The target is a bacterial protein annotated as an HTH cro/C1-type domain-containing protein; the chain shown may be one domain of it. Helix-turn-helix domains of this family typically bind DNA.

Target sequence: MHISYKPLWHTLLERDMRKEDLRLAAGMTTNMIANMSKEGKHISMDTLARICETLNCEITDVIELVPDEPTSAGGKEHERTETKNKGKRN

The binder is a nanobody, a single antibody domain of 117 residues, numbered here sequentially along the chain.

Starting binder sequence: QVQLQESGGGLVEAGGSLRLSCLGSGLGAHLLLAGWFRQAPGKEREFVASIWSDDGSTNYADSVKGRFTISRDNAKNTVYLQMSSLKPEDTAVYYCAGFDRNGDLVWGQGTQVTVSS

Predicted structure:
């Protein structure tokens, strides 16, 4: 299992937000944003909380757990179809 | 650097179909996450559909599920929106948007879709 930031990028797209808009609003450095795209790098739990507060969203709107390589992609992608951030959590 | 150009809009009768195209151009024209949005007169812009370039996973707004299909052709740097069973409430300017490889959001200029009853 590893962490993916794909939910965050989809959340930003749905809200018409650039990566830079999030960075400034959440008080993040450019390195912190870049780390979400780098294998083996992750944001701190404190930064995750700030992102959720800034976007008024849930942890599942920012990160997800993804099985390591041999798993069928269909099952996990189906889970993300709604992104769940559009429903009752707002 | 990436530029997006929509095409394929027009006037169509209710129940009809249209296919929108979004051509990406410029250095690094391949979007990592691409999507379609629409804005009807007097309303806020809303999400329609999105597709990831790496695994092809898709997301749809509830209002279009089962009627619209997003797809992509990576060789042509093009994202498509196949619209079927069109309704007058689908009338809007449709925008292509996405994140380029730098994580910056890029928008197209929009294409008008008008669905008559």
């Amino acid at each position: 299992m590893h962490i993916s930031y794909k939910p965050l990028w989809h959340t930003l797209l749905e809200r018409d937000m650039r990566k830079e808009d999030l960075r400034l609003a959440a008080g993040m450095t450019t390195n912190m944003i870049a780390n979400m795209s780098k294998e083996g790098k992750h944001i701190s739990m404190d930064t995750l909380a700030r992102i959720c507060e800034t976007l008024n969203c849930e942890i599942t709107d920012v990160i997800e757990l993804v099985p390591d390589e041999p798993t069928s992609a269909g099952g996990k992608e189906h889970e993300r179809t709604e992104t769940k951030n559009k429903g009752k959590r707002n | 650097q990436v530029q997006l150009q929509e095409s394929g809009g027009g006037l169509v009768e209710a129940g009809g179909s249209l296919r929108l195209s979004c051509l990406g151009s410029g250095l690094g024209a391949h979007l990592l996450l691409a999507g379609w949005f629409r804005q009807a007169p007097g309303k806020e812009r809303e999400f329609v559909a999105s597709i990831w370039s790496d695994d092809g996973s898709t997301n749809y707004a509830d209002s279009v599920k089962g009627r619209f299909t997003i797809s992509r052709d990576n060789a042509k740097n093009t994202v498509y929106l196949q619209m079927s069973s069109l309704k007058p409430e689908d009338t809007a300017v449709y925008y292509c948007a996405g994140f380029d490889r730098n994580g910056d959001l890029v928008w197209g200029q929009g294409t008008q879709v008008t669905v008559s009853s």

Everything below, structures and outcomes alike, was computed by a model rather than measured at the bench.

The starting binder was modelled against one helical stretch of the target and the loop after it. The target's K6, W9, H10, L12, L13 and E14 lie on helix, D16, M17 and R18 in the loop, and K19 on helix again. The surface is mixed: greasy patches at W9, L12 and L13, with positive charge at K6 and K19. The binder met it with L33 from CDR1, with S50, W52, D54, D55 and N59 from CDR2, with F99, N102 and L105 from CDR3, and with framework residues F37, R45, F47 and W107.

Each variant was compared with the reference, the best design so far.

## Variant 1: L33->N

The substitution L33->N fell in CDR1. In the reference, L33 lay against the target's W9, H10 and L13. In the presence of L33->N, predicted binding to the target appeared severely diminished, so the reference stayed as it was. The model gave no trustworthy placement for N33. A likely reason is that a polar amide was a poor replacement for a greasy side chain beside W9 and L13.

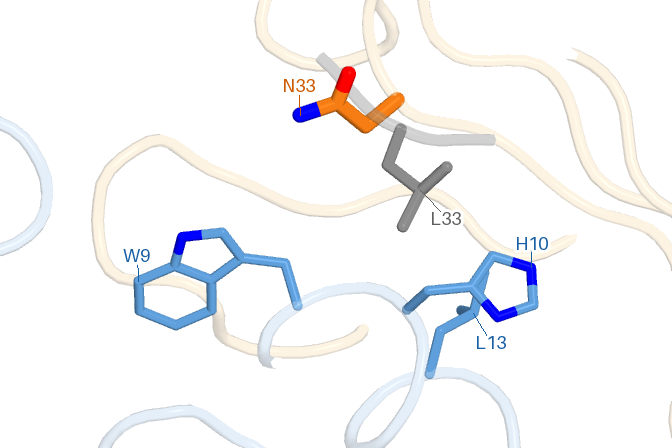
L33->N with the old side chain in gray, the new one in orange and target residues W9, H10 and L13 in blue, the variant laid onto the earlier design's pose. Dashes in these pictures mark polar contacts in a single prediction; a bond that most other predictions lack is treated as absent in the text.

## Variant 2: T58->N

T58, in CDR2, made no lasting contact with the target. Applied to this binder, T58->N was predicted to be roughly neutral for binding, and the reference was kept. N58 made no lasting contact either, which fits: one small polar residue replaced another away from the working interface.

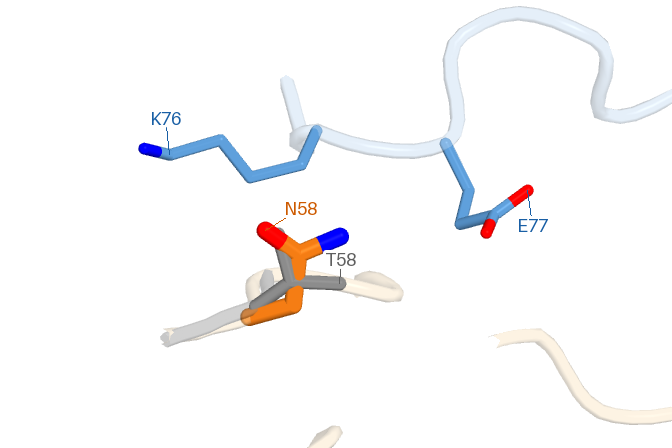
T58->N near target residues K76 and E77, with the old binder laid onto the new pose.

## Variant 3: L33->G

Position 33 came up again, this time with L33->G. The leucine still touched W9, H10 and L13 of the target. Applied to the reference, L33->G strongly disfavored binding in the prediction, and it was not carried forward. Again no reliable pose emerged. Glycine has no side chain, so the simplest inference is that the greasy contact was lost altogether.

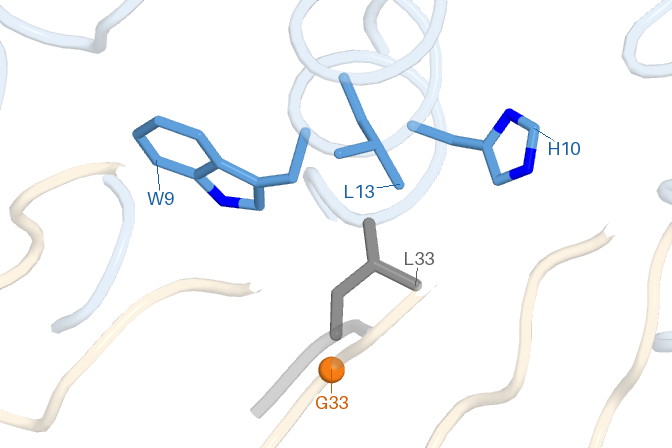
L33->G beside target residues W9, H10 and L13, with the variant laid onto the earlier design's pose.

## Variant 4: W52->E

W52, in CDR2, rested on the target's K6 and W9. The predicted outcome of W52->E was a large loss of binding to the target, and the reference stood. E52 could not be placed with confidence. An acid might have suited K6, but it could not replace the broad aromatic surface next to W9, and that probably mattered more.

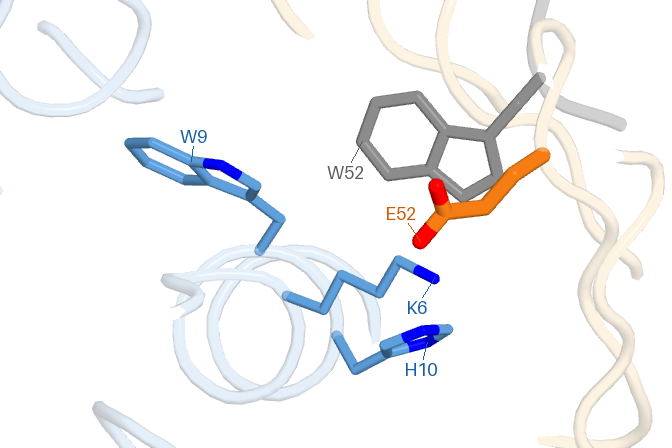
W52->E near target residues K6, W9 and H10.

## Variant 5: S57->R

S57, also in CDR2, had no steady partner on the target. In the presence of S57->R, predicted binding appeared enhanced, and this variant became the new reference. R57 formed a salt bridge with the target's E64. The likely reason is plain charge pairing: a long, positive side chain met an acid that nothing had been using.

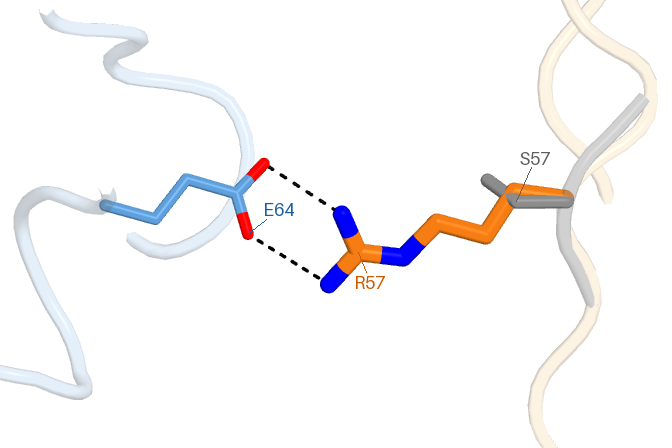
S57->R near target residue E64, with the old binder laid onto the new pose.

## Variant 6: L105->F

L105, in CDR3, lay against the target's D16 and M17. Applied to this binder, L105->F was predicted to be detrimental to binding, so L105 was retained. F105 touched L13 and D16 but no longer M17. Both side chains are greasy, so polarity cannot be the explanation; the bulkier ring may simply have fitted this spot less well.

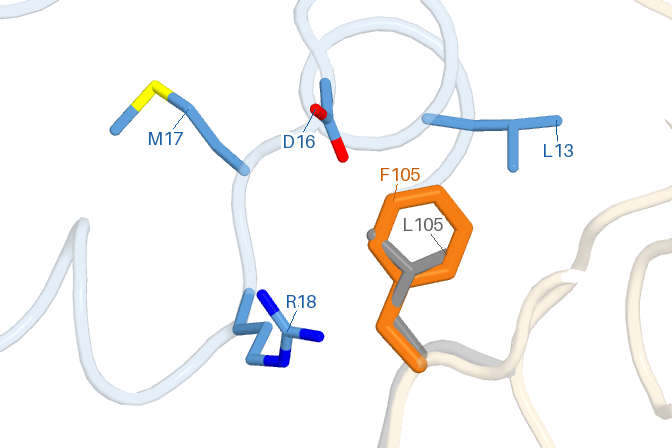
L105->F near target residues L13, D16, M17 and R18.

## Variant 7: S50->L, G98->S and R101->K

Three substitutions came together. S50, in CDR2, made a hydrogen bond to the target's H10. In CDR3, G98 made only slight contact with L13, and R101 had no lasting contact. Applied to the reference, the trio strongly disfavored binding in the prediction, and none of it was kept. None of the three new residues was placed reliably. Leucine cannot make the side-chain hydrogen bonds that serine can, which may have contributed, but the set does not show which change did the harm.

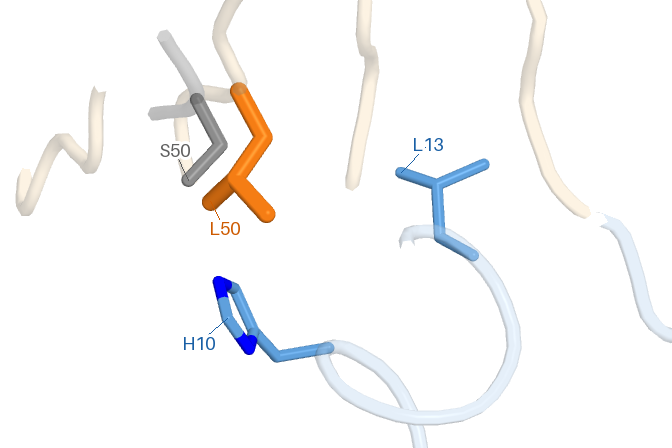
S50->L near target residues H10 and L13.

## Variant 8: F99->Y

F99, in CDR3, was packed among the target's L12, L13, M17 and R18. The predicted outcome of F99->Y was a loss of binding to the target, and F99 stayed. Y99 still touched L12 and L13, and its side chain hydrogen-bonded to the backbone of L13 and M17, but the packing on M17 and R18 was gone. The added hydroxyl probably cost more in this greasy setting than its new bonds repaid.

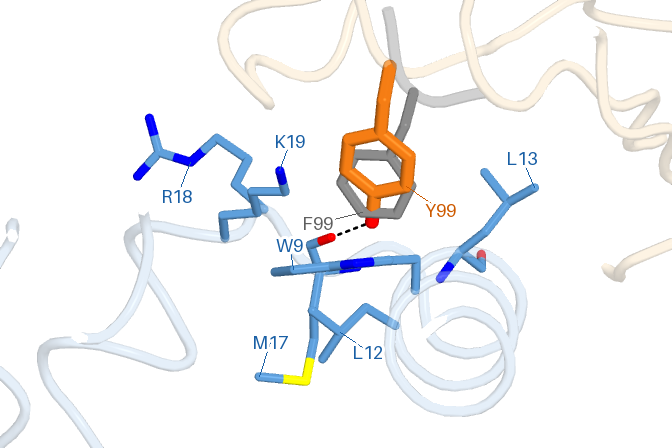
F99->Y near target residues W9, L12, L13, M17, R18 and K19.

## Variant 9: R101->E

R101, in CDR3, made no steady contact with the target. In the presence of R101->E, predicted binding appeared essentially unaffected, and the reference did not change. E101 made no steady contact either. Even a reversal of charge had little visible effect, presumably because no target residue was engaged there.

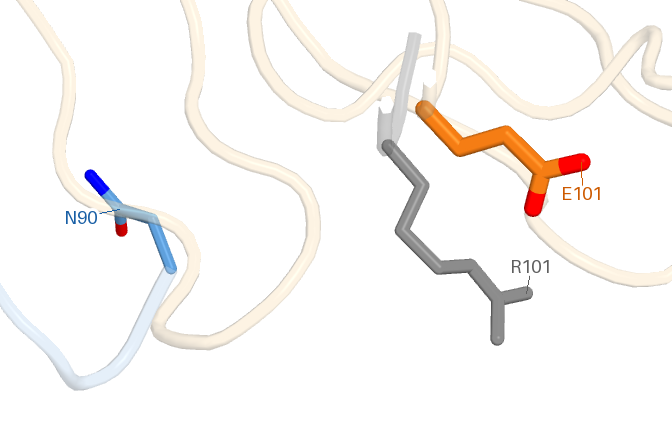
R101->E near target residue N90.

## Variant 10: N102->Y

N102, its neighbor in CDR3, had given a backbone hydrogen bond to the target's K19 in the starting binder, but had no steady contact in the current reference. Applied to this binder, N102->Y was predicted to be about neutral for binding, and N102 was kept. Y102 found no steady contact of its own, so its extra aromatic surface probably had nothing to work on.

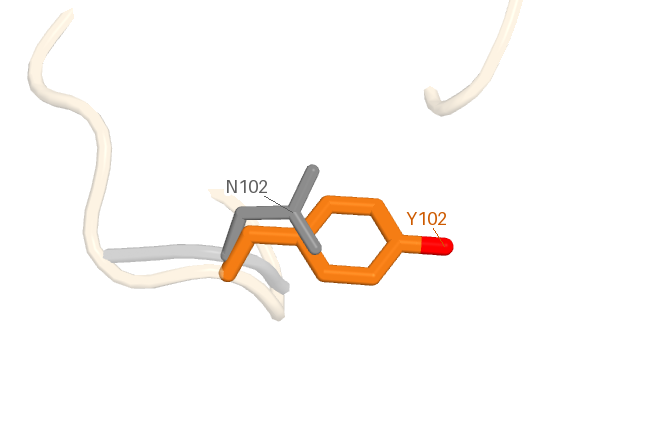
N102->Y with the old binder laid onto the new pose, where no target residue is close enough to be drawn.

## Variant 11: D54->Y

D54, in CDR2, formed a salt bridge with the target's K6. Applied to the reference, D54->Y strongly disfavored binding in the prediction, so the aspartate stayed. Y54 had no dependable pose. Tyrosine carries no negative charge to pair with K6, and the neighboring acid, D55, evidently did not make up for the loss.

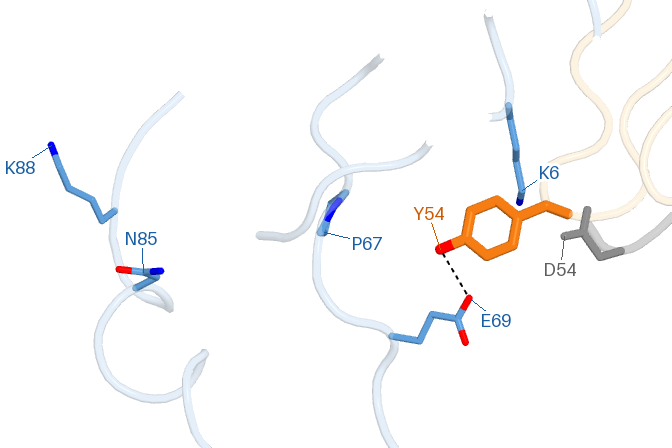
D54->Y near target residues K6, P67, E69, N85 and K88.

## Variant 12: W52->E, N102->D and L105->D

Another set of three: W52 touched K6 and W9 of the target, L105 touched D16 and M17, and N102 had no lasting contact. The predicted outcome of the combination was a large loss of binding to the target, and the reference held. None of the new residues was placed with confidence. W52->E alone had already been heavily damaging in an earlier background, so it may account for much of this. L105->D also put an acid near the target's acidic D16, though its separate effect is unknown.

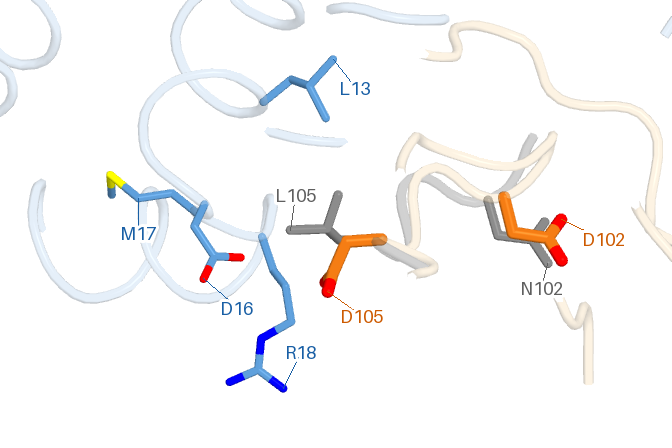
L105->D and N102->D near target residues L13, D16, M17 and R18, with the variant laid onto the earlier design's pose.

## Variant 13: N59->T

N59, in CDR2, had only a marginal contact with the target's H10. In the presence of N59->T, predicted binding appeared largely unaffected, and N59 remained. T59 touched H10 just as faintly. With so little contact at stake, a swap between two polar side chains had little to change.

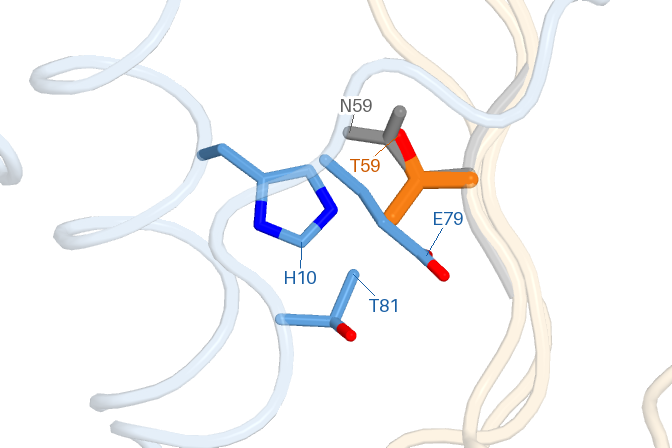
N59->T near target residues H10, E79 and T81, with the old binder laid onto the new pose.

## Variant 14: W52->Y

W52 still covered the target's K6 and W9. Here it was replaced by another aromatic residue, W52->Y. Applied to this binder, the substitution was predicted to be detrimental to binding, and W52 was kept. Y52 packed on K6 and its side chain hydrogen-bonded to the K6 backbone, but contact with W9 was lost. R57 also came close to K6, bringing two positive charges together. The smaller ring's loss of W9 is the likelier cause, though the R57 shift may have added to it.

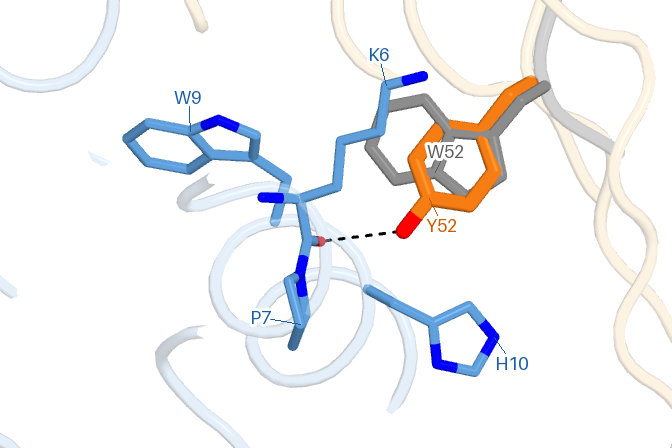
W52->Y near target residues K6, P7, W9 and H10.

## Variant 15: F99->M

F99 still sat among the target's L12, L13, M17 and R18. Applied to the reference, F99->M strongly favored binding in the prediction, and the variant became the new reference. M99 lay on W9 and L12, while L33 gave up its contact with W9. The listed contacts did not grow, so they do not explain so large a gain. Methionine is greasy like phenylalanine but more flexible, which may have eased the fit.

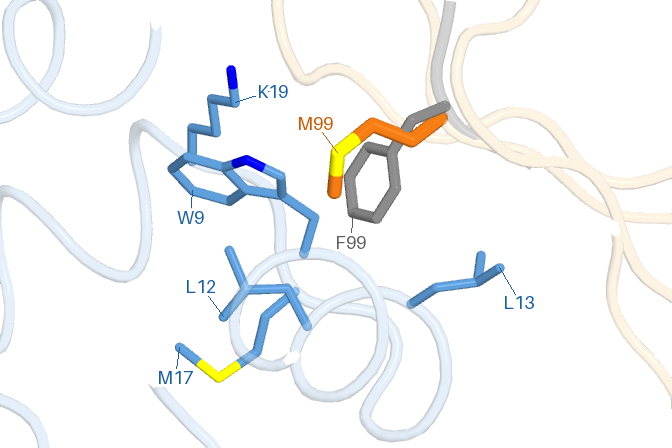
F99->M near target residues W9, L12, L13, M17 and K19, with the old binder laid onto the new pose.

## Variant 16: G103->D

G103, in CDR3, shared a backbone-to-backbone hydrogen bond with the target's K19. The predicted outcome of G103->D was a loss of binding to the target, so the glycine stayed. D103 packed on K19 and formed a salt bridge with it, but the backbone bond was no longer seen. The charges matched, so the new contact alone does not explain the loss; giving up the backbone bond may have cost more.

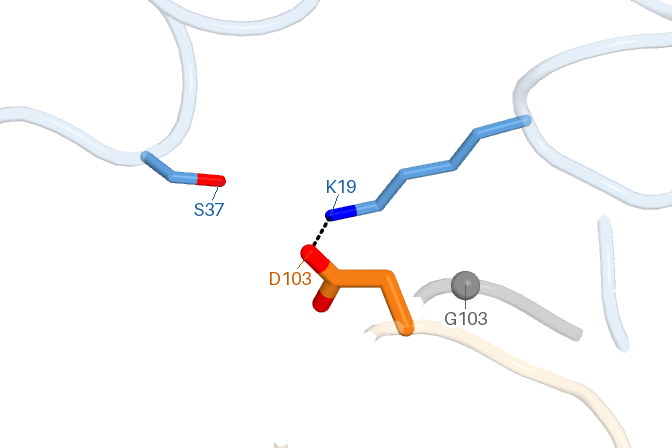
G103->D near target residues K19 and S37.

## Variant 17: W52->Y, with M99 in place

The same substitution was tried on the newer reference, where W52 again touched K6 and W9. In the presence of W52->Y, predicted binding appeared diminished, and W52 was retained once more. Y52 packed on K6 and bonded to its backbone through the side chain, without W9. The binder also shifted, and S50 lost its packing on H10. As before, tyrosine's smaller surface seems the likeliest reason.

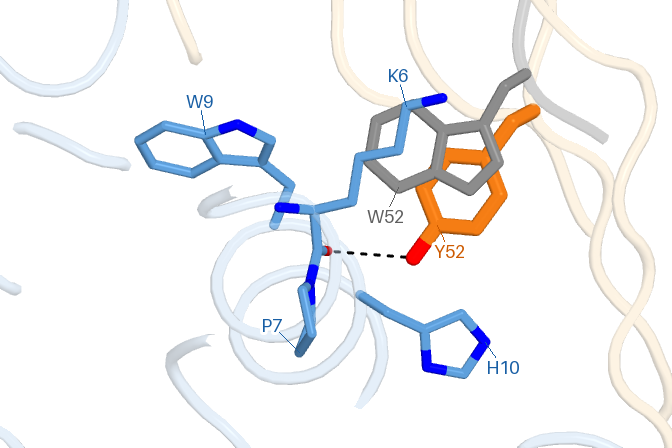
W52->Y near target residues K6, P7, W9 and H10, in the background carrying M99.

## Variant 18: M99->V, G103->Y and D104->E

Three CDR3 substitutions came together. M99 lay on the target's W9 and L12, G103 shared its backbone hydrogen bond with K19, and D104 brushed R18. Applied to this binder, the set was predicted to be beneficial for binding, and it became the new reference. V99 packed on L13, Y103 on W9 and S37, and E104 formed a salt bridge with K19. The binder shifted: N102 gained a backbone hydrogen bond to K19, W52 lost W9, L105 lost R18, and R57 came near K6. Y103's aromatic surface on W9 and E104's charge opposite K19 are plausible contributors, but the gain belongs to the set.

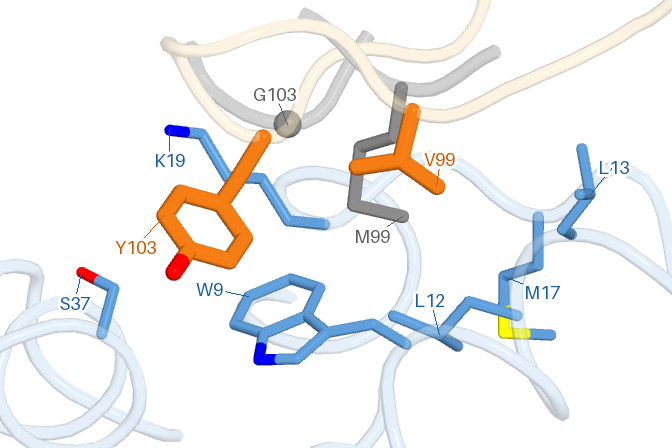
M99->V and G103->Y near target residues W9, L12, L13, M17, K19 and S37.

## The final design

This last variant was the best overall, predicted to bind far better than the starting binder. It carries S57->R, F99->V (by way of M99), G103->Y and D104->E.

Final binder sequence: QVQLQESGGGLVEAGGSLRLSCLGSGLGAHLLLAGWFRQAPGKEREFVASIWSDDGRTNYADSVKGRFTISRDNAKNTVYLQMSSLKPEDTAVYYCAGVDRNYELVWGQGTQVTVSS

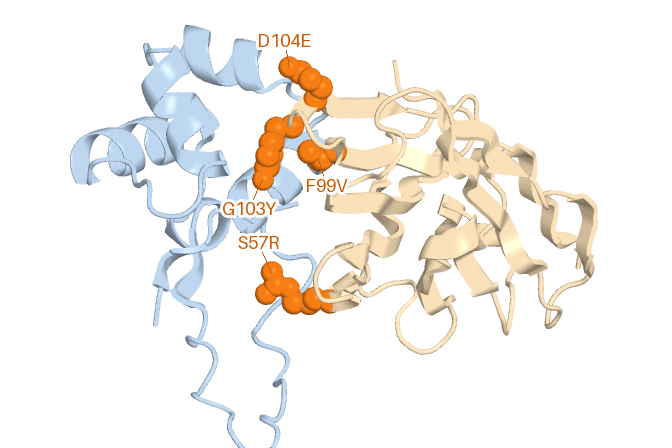
The whole final complex, with the target in pale blue, the binder in pale orange and the side chains that differ from the start as orange spheres.

## What this target wants from a binder

The predictions favor a greasy core framed by matched charges. Facing the target's H10 and L13, position 33 should stay leucine; asparagine and glycine were both very costly. Position 52 wants tryptophan: tyrosine was worse in two backgrounds, and glutamate far worse. In the final pose W52 touches only K6, so its value there is less certain.

Position 99 favors a greasy side chain without a ring. Methionine clearly beat phenylalanine, and tyrosine was worse; valine was tried only alongside other changes. Leucine suits position 105, near L13, D16 and M17, better than phenylalanine does.

For charge, keep an acid at 54 for K6, and an arginine at 57 for E64. Glutamate at 104, facing K19, and tyrosine at 103, against W9 and S37, look promising but were never tested singly. Aspartate at 103 did not help, even with K19 in reach. Serine at 50, bonded to H10, is best left alone, although its replacement was tried only within a set.

Positions 58, 59 and 101 tolerated the single changes tried and are poor places to look for gains. Position 102 did too, but its backbone later bonded to K19, so that tolerance may not carry over to the final design.

Above all, avoid placing polar or missing side chains against the greasy patch, removing the acid that pairs with K6, or assuming that a new hydrogen bond or salt bridge will repay lost packing or a lost backbone bond.